# Editing a minibinder against a Methylocystis DUF4142 protein

Our target is a DUF4142 domain-containing protein from Methylocystis.

Target sequence: MLHMKFFSDDNGSMLASFARVVARSAAPMIAALWFALLGPTGSAVAGVLDDGQILGIYIQVNGFDAETALLGRALSHSSAVRNLATHVSTDHLGVRQAAYALAAKCKVSPVTPSERDAAAIEHGQVMTKLSSLKGAEFDKAYLRHEVAFHTAALEAVRQALEPSATCPDLRAHFKDVLPAFEHHLLETQALARELNVR

Starting binder: DDDDELTEEEEAELDKIADKFRKAVEKAKNSPKGLIEVIRALFRYREDNPPLYGSGEFEDLVEDVRDELLKVLGKQRD

Co-folded model of the target and the binder:
Amino acid sequence: MLHMKFFSDDNGSMLASFARVVARSAAPMIAALWFALLGPTGSAVAGVLDDGQILGIYIQVNGFDAETALLGRALSHSSAVRNLATHVSTDHLGVRQAAYALAAKCKVSPVTPSERDAAAIEHGQVMTKLSSLKGAEFDKAYLRHEVAFHTAALEAVRQALEPSATCPDLRAHFKDVLPAFEHHLLETQALARELNVR
Amino acid sequence: DDDDELTEEEEAELDKIADKFRKAVEKAKNSPKGLIEVIRALFRYREDNPPLYGSGEFEDLVEDVRDELLKVLGKQRD
């Protein structure tokens, strides 16, 4: 579906704009949802978000990565990638479930982020792109996505989510989850190096 | 604890949604990508419907879909 209403007046720039849209893979955009929590400077939202807003974003991004990791489990022909994807999906499903339990314990309702629909569209594009790839190209794209996701997750938790959280149980959760996210990042980076992924 | 109970209306809604998603799982049972899309729909529905937060039935449904996915993938590992 190529509808050029947005670019109807600039034929020369339409190809460049389209290429930029296509070249913006969804891996940076899942990371962008994490960094939307950080604001324009990457740290502007510390102390601005309440616990409901924090949990709403946290639930959504963990769901997105669980879905991507399940796709990695389903489509990769590499046993090492499938094993990583199994660990990642299991842990992110568990974290998402724990986040709902934390909302109840902290007596807050998770607040759907205003960026949810845009983020879900971008995430769907990631899933479509990954599904179109096979073999080594799938594995490379999946691992690149997971490195970007976990890099952004560590930054978001350290710089915005933990410092902004006020419910003690929620703060404790963020302290506890950091080692697990760091472990996922290190595993993913190590596997990416083994498969010569940049 | 009494604050966590679903109302009659919430229970009826949960029953309808559970049936809808179980039918979607049955439709997708031979498709790993299809089952992942059912999980995406479950996640989005829970996000949009706060009265279901903390519902064990909803979490059970998510686990059922995941288990079906893993079963399909296990058959492909031989």

Every structure and binding outcome here is a computed prediction, and none has been measured.

## Ile36→Leu, Leu73→Ile and Gln76→Leu

The starting binder is our first template, the design to beat. Its Ile36, in helix 2, rests against target Leu70 and Leu71. In helix 3, Leu73 meets target Ala74, while Gln76 has no lasting partner.

Introduced into the binder, these edits compromise predicted affinity, so we drop them. Ile73 keeps its contact and Leu76 gains none, but Leu36 loses target Leu70. Moving a side-chain branch may be enough to loosen the fit.

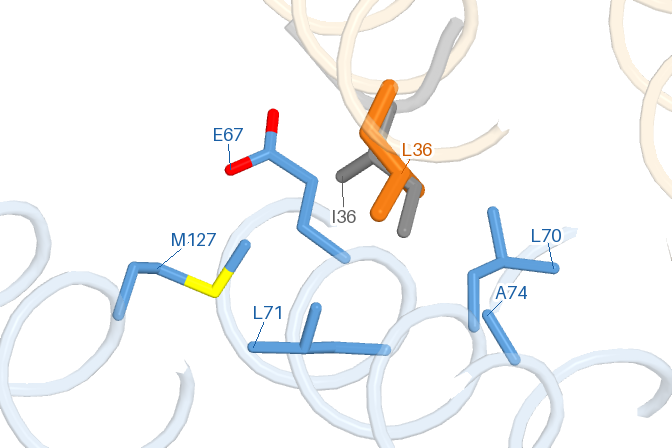
Ile36→Leu, with the old side chain gray, the new one orange, and target residues including Leu70 and Leu71 blue. Dashes in these pictures mark polar contacts in a single prediction; the description keeps to bonds found in a majority of the models.

## Arg46→Gln and Arg66→Tyr

Now consider two binder arginines: Arg46 in helix 2 lies against target Tyr100, and Arg66 in helix 3 against target Leu93.

Set against the template, this variant shows far superior predicted binding, and both edits carry forward. Gln46 keeps its contact and adds a hydrogen bond to target Arg96. Tyr66 nestles among target Ala66, Leu70, Ser89 and Leu93, hydrogen-bonding to that alanine's backbone. A ring plausibly suits this largely nonpolar patch, and a neutral amide suits a positive neighbor, but we cannot divide the credit.

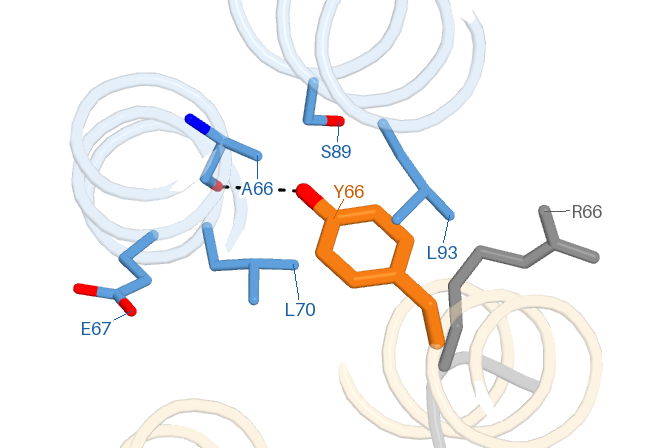
Arg66→Tyr beside target Ala66, Leu70, Ser89 and Leu93.

## Phe43→Met and Leu73→Phe

Binder Phe43, in helix 2, sits among target Gly63, Glu67, Leu93 and Arg96. Binder Leu73 now touches target Leu70 and Ala74.

For this variant, predicted affinity falls relative to the template. Phe73 keeps the same partners, but Met43 loses target Leu93, and binder Arg77 loses a hydrogen bond to target Ala74. Flexible methionine may fill the site less well than a flat ring.

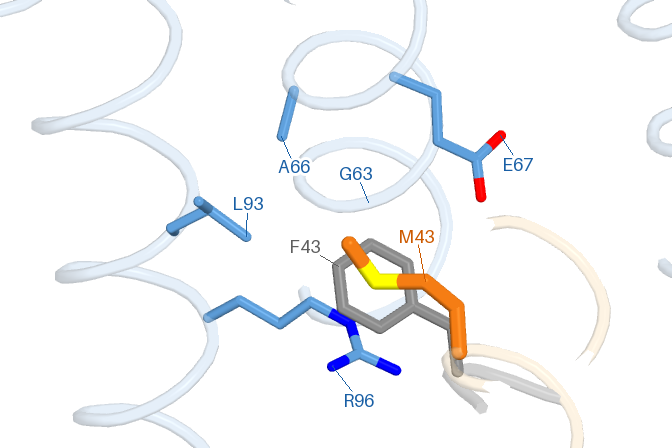
Phe43→Met among target Gly63, Glu67, Leu93 and Arg96.

## Ile36→Met, Arg40→Tyr, Arg44→Asn and Glu47→Tyr

Along binder helix 2, Ile36 contacts target Leu70 and Leu71. The others form salt bridges: Arg40 with target Glu67, Arg44 with target Asp117, and Glu47 with target Arg96 and Arg116.

Together, these edits severely compromise predicted affinity. The binder cannot be placed reliably, so we have no new contacts to read. Removing so much charge pairing at once is a possible cause.

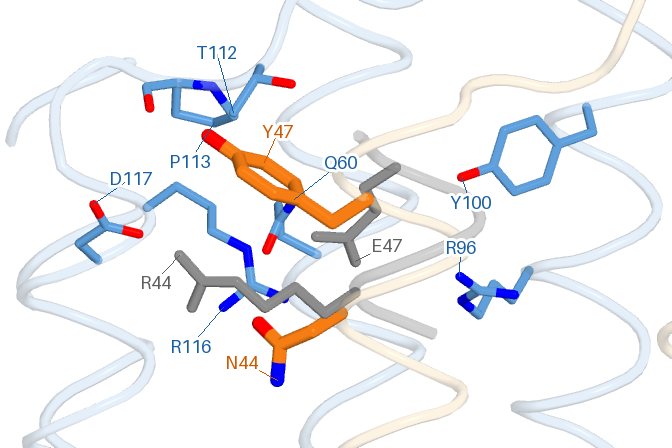
Glu47→Tyr and Arg44→Asn, overlaid on the earlier pose, near target Arg96, Arg116 and Asp117.

## Pro32→Ile and Phe43→Trp

Binder Pro32, in helix 2, only grazes target Ala74, while Phe43 occupies its site between target Gly63 and Leu93.

Compared with the template, this variant's modelled binding is far inferior. Ile32 settles against target Ala74. Trp43 gains target Ala66 but loses Leu93, and binder Glu47 loses its salt bridges. The larger ring may be disturbing its surroundings.

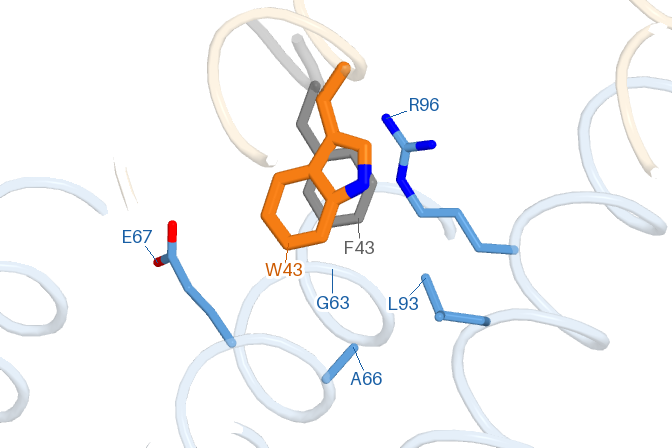
Phe43→Trp among target Gly63, Ala66, Leu93 and Arg96.

## Gln46→Tyr and Arg77→Tyr

Binder Gln46 hydrogen-bonds to target Arg96 and touches Tyr100. In binder helix 3, Arg77 hydrogen-bonds to target His77 and the Ala74 backbone, and lies against target Arg82.

Here expected affinity falls steeply from the template's. The binder shifts, and both tyrosines merely brush the target. Their rigid rings probably cannot reproduce the hydrogen bonds of the flexible side chains they replace.

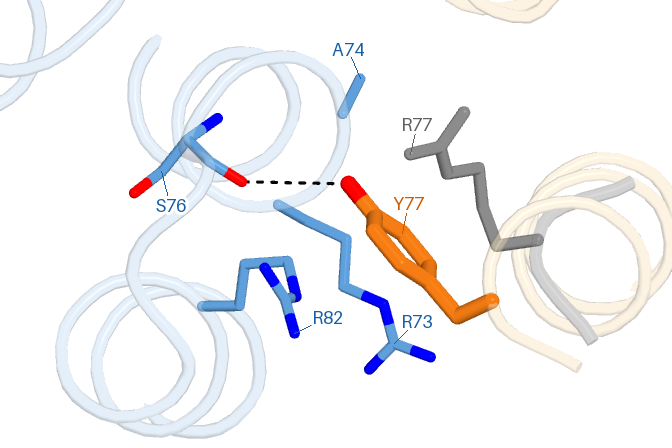
Arg77→Tyr near target Arg73, Ala74 and Arg82, with the old binder overlaid on the new pose.

## Ile39→Val, Glu47→Phe, Leu73→Asp and Arg77→Asn

In binder helix 2, Ile39 skims target Glu67 and Leu70, and Glu47 pairs with target Arg96 and Arg116. Binder Leu73 and Arg77 both meet target Ala74.

With these edits, predicted affinity is roughly conserved, and the template stays. Val39 touches target Leu70, Phe47 reaches target Gly56, Ile59 and Thr112, and binder Asp73 and Asn77 disengage. The ring's new packing may offset the lost contacts.

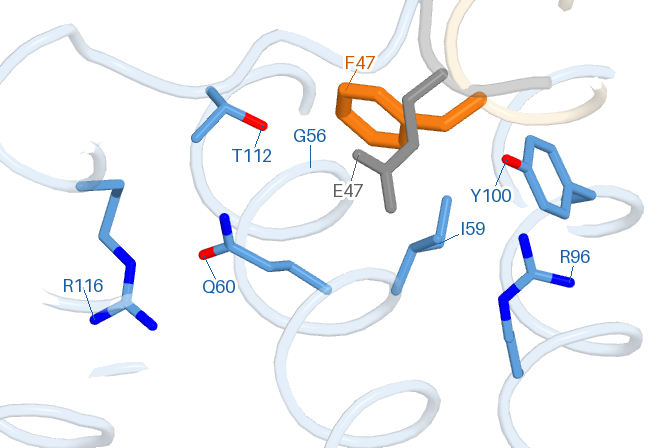
Glu47→Phe with target Gly56, Ile59, Arg96, Thr112 and Arg116.

## Phe43→His and Tyr66→Ile

Both binder rings touch target Leu93, with Phe43 also reaching target Gly63 and Tyr66 bonding to the backbone of target Ala66.

Set against the template, this variant is about indistinguishable in predicted binding and is not kept. Ile66 retains only target Leu93. His43 covers less surface but hydrogen-bonds to target Glu67, which may compensate. Notice that Tyr66 appears dispensable in this pairing.

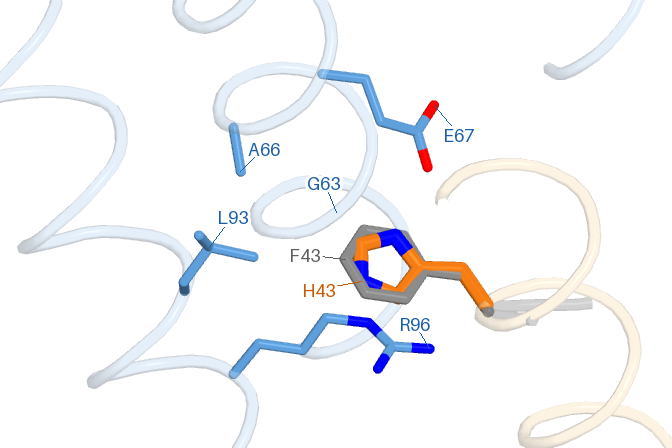
Phe43→His beside target Glu67, Leu93 and Arg96.

## Pro32→Val, Ile36→Ala and Glu59→Arg

Binder Pro32 lightly contacts target Ala74, and Ile36 meets target Leu70 and Leu71. In binder helix 3, Glu59 lies against target Gln97 and Tyr100.

Predicted affinity rises, and this variant becomes the template. The binder shifts: Val32 reaches target Leu75 and Ser131, Ala36 meets target Leu71 and Met127, and Arg59 hydrogen-bonds to target Gln97. Binder Arg40 gives up its salt bridge. Replacing proline and trimming position 36 may let helix 2 seat more comfortably.

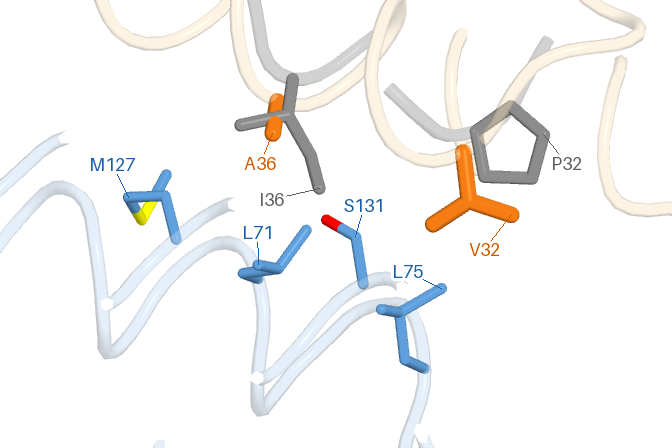
Ile36→Ala and Pro32→Val near target Leu71, Leu75, Met127 and Ser131, with the old binder overlaid on the new pose.

## Val32→Ile and Arg59→Ile

These edits enlarge binder Val32, beside target Leu75 and Ser131, and replace the arginine bonded to target Gln97.

Introduced together, they badly compromise modelled affinity. The binder moves, Ile32 trades target Ser131 for Ala74, and Ile59 touches target Gln97 without a hydrogen bond. Binder Ala36 also loses target Leu71. Either the added bulk or the missing bond could be responsible.

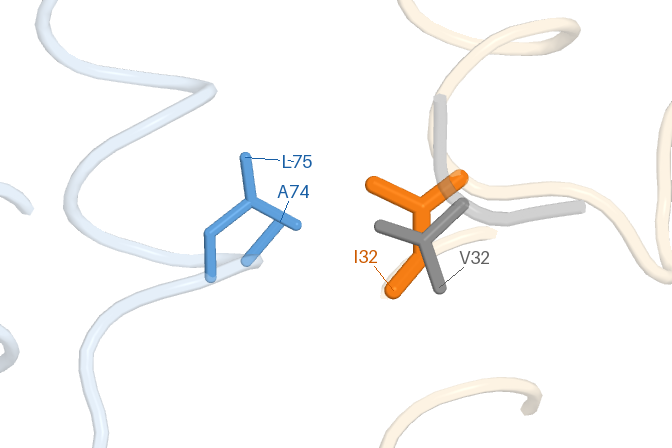
Val32→Ile near target Ala74 and Leu75, with the old binder overlaid on the new pose.

## Phe43→Tyr and Val62→Ile

Binder Phe43 is now surrounded by target Gly63, Ala66, Glu67, Leu70, Leu93 and Arg96. In binder helix 3, Val62 touches those same leucines.

Against the template, this variant's predicted binding is far inferior. No dependable placement emerges, so contacts cannot explain why. Perhaps this snug region lacks room for an extra hydroxyl or methyl group.

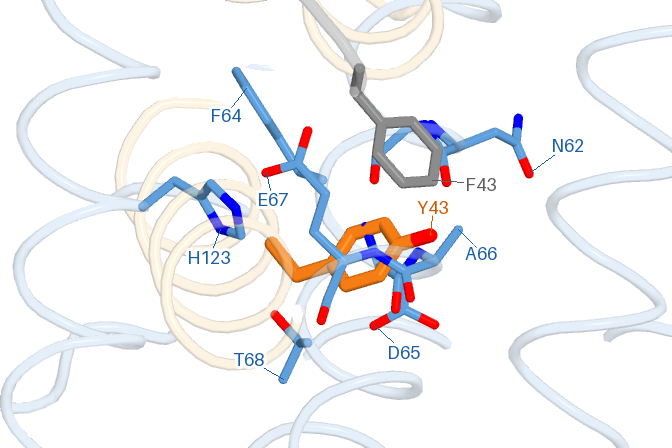
Phe43→Tyr, overlaid on the earlier pose, near target Gly63, Ala66 and Glu67.

## Lys75→Gly and Asp78→Ser

Late in binder helix 3, Lys75 hydrogen-bonds to the backbone of target Ala74 and Leu75. The binder's terminal Asp78 forms a salt bridge with target Arg82.

Relative to the template, computed affinity falls sharply. Neither new residue holds on to the target, and the binder sits differently. The lost polar links may have anchored this end, and glycine may also fray the helix.

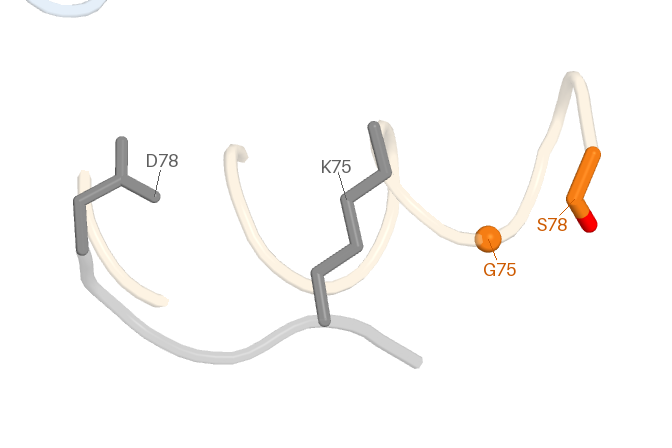
Lys75→Gly and Asp78→Ser, with the old binder overlaid on the new pose and no target residue near enough to draw.

## Glu47→Ala, Tyr66→Phe, Leu73→Arg and Arg77→Gln

Binder Glu47 engages target Gln60, Arg96 and Arg116, and Tyr66 now meets target Arg73 and Ala74. Binder Leu73 touches target Leu75, while Arg77 sits near the like charge of target Arg73.

These edits leave predicted affinity about conserved, so the template stands. Ala47 gives up the salt bridges, and Phe66 keeps its packing but loses a hydrogen bond. The binder's new Arg73 bonds to the target's Ala74 backbone, and Gln77 to target His77. Gains and losses plausibly cancel.

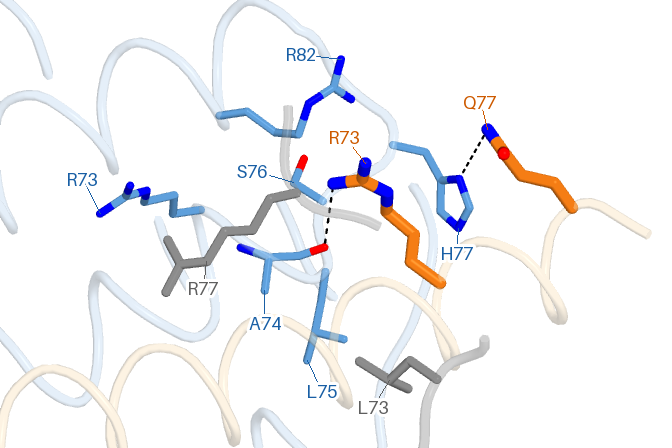
Leu73→Arg and Arg77→Gln near target Ala74, His77 and Arg82, with the old binder overlaid on the new pose.

## Asp2→Glu, Tyr53→Thr, Leu61→Ala and Gln76→Leu

Tyr53, in a binder loop, leans on target Tyr100. Binder Asp2, near the chain's start, and Leu61 and Gln76, in helix 3, have no persistent target partners.

Set against the template, this variant shows superior predicted binding and replaces it. None of the new side chains engages the target consistently. Elsewhere, binder Arg44 regains its salt bridge with target Asp117, and Ser55 makes a backbone hydrogen bond to target Gln97. The benefit seems indirect, and the contacts do not single out an edit.

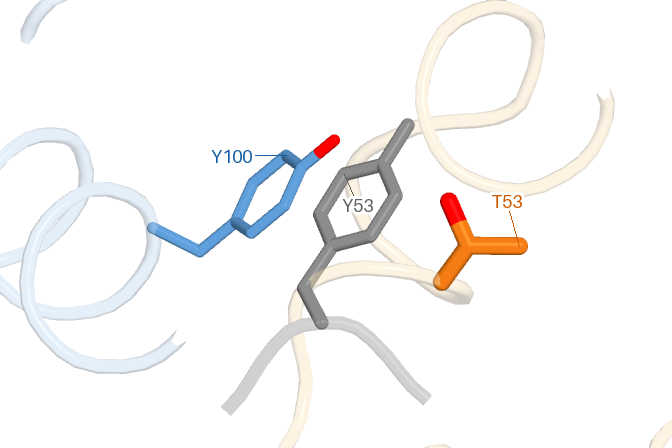
Tyr53→Thr beside target Tyr100.

## Lys33→Glu, Arg40→Glu and Phe43→Trp

In binder helix 2, Lys33 grazes target Thr128 and Ser131. Binder Arg40 lies along target Gly124 and Met127 and bonds to the Ala120 backbone, while binder Phe43 fills its site around target Ala66.

For this variant, predicted affinity falls far below the template's, and the binder's position is too uncertain to read contacts. Glu40 might repel target Glu67, and tryptophan may again be too large.

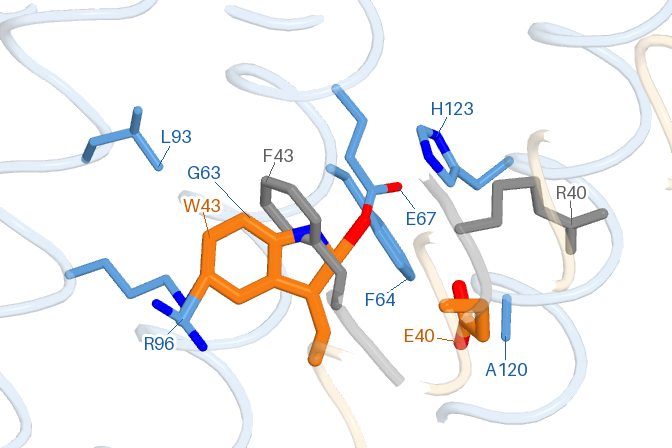
Phe43→Trp and Arg40→Glu with target Gly63, Glu67, Arg96 and Ala120.

## What the predictions favor

The best design carries Asp2→Glu, Pro32→Val, Ile36→Ala, Arg46→Gln, Tyr53→Thr, Glu59→Arg, Leu61→Ala, Arg66→Tyr and Gln76→Leu. Its interface is modelled with confidence, and its predicted binding is far better than the starting binder's.

Final binder: DEDDELTEEEEAELDKIADKFRKAVEKAKNSVKGLAEVIRALFRYQEDNPPLTGSGEFRDAVEDVYDELLKVLGKLRD

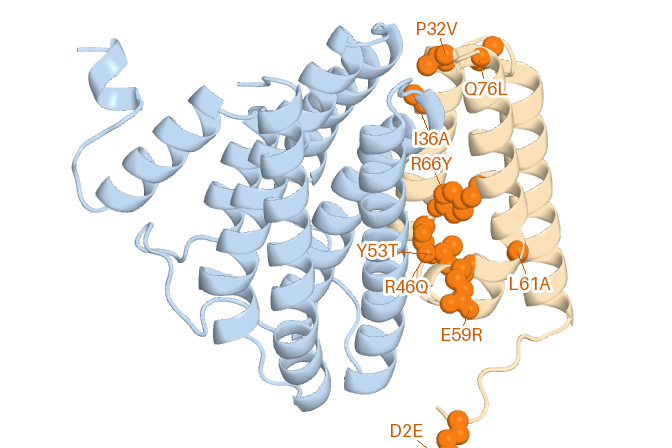
The final complex, with the target pale blue, the binder pale orange, and side chains changed from the start as orange spheres.

So what does this target want? Every variant combines edits, so our answers are inferences. The predictions favor an interface built on binder helix 2, with a modest ring at 43 between target Gly63 and Leu93: phenylalanine, though histidine is tolerated in one pairing. They favor small nonpolar residues at 32 and 36, facing target Leu75 and Leu71, and glutamine at 46, bonding to target Arg96. Binder Arg40 supplies a hydrogen bond and Arg44 and Glu47 supply salt bridges, although Glu47 can go when other contacts appear.

On binder helix 3, they favor arginine at 59 beside target Gln97, a ring at 66 near target Leu70, though tyrosine is not essential, and leucine at 73 against target Ala74 and Leu75, followed by a tail that retains Lys75 and Asp78.

They disfavor variants with methionine, tyrosine or tryptophan at binder position 43, isoleucine at 32, or tyrosines at both 46 and 77, and those that remove or reverse several helix 2 charges at once.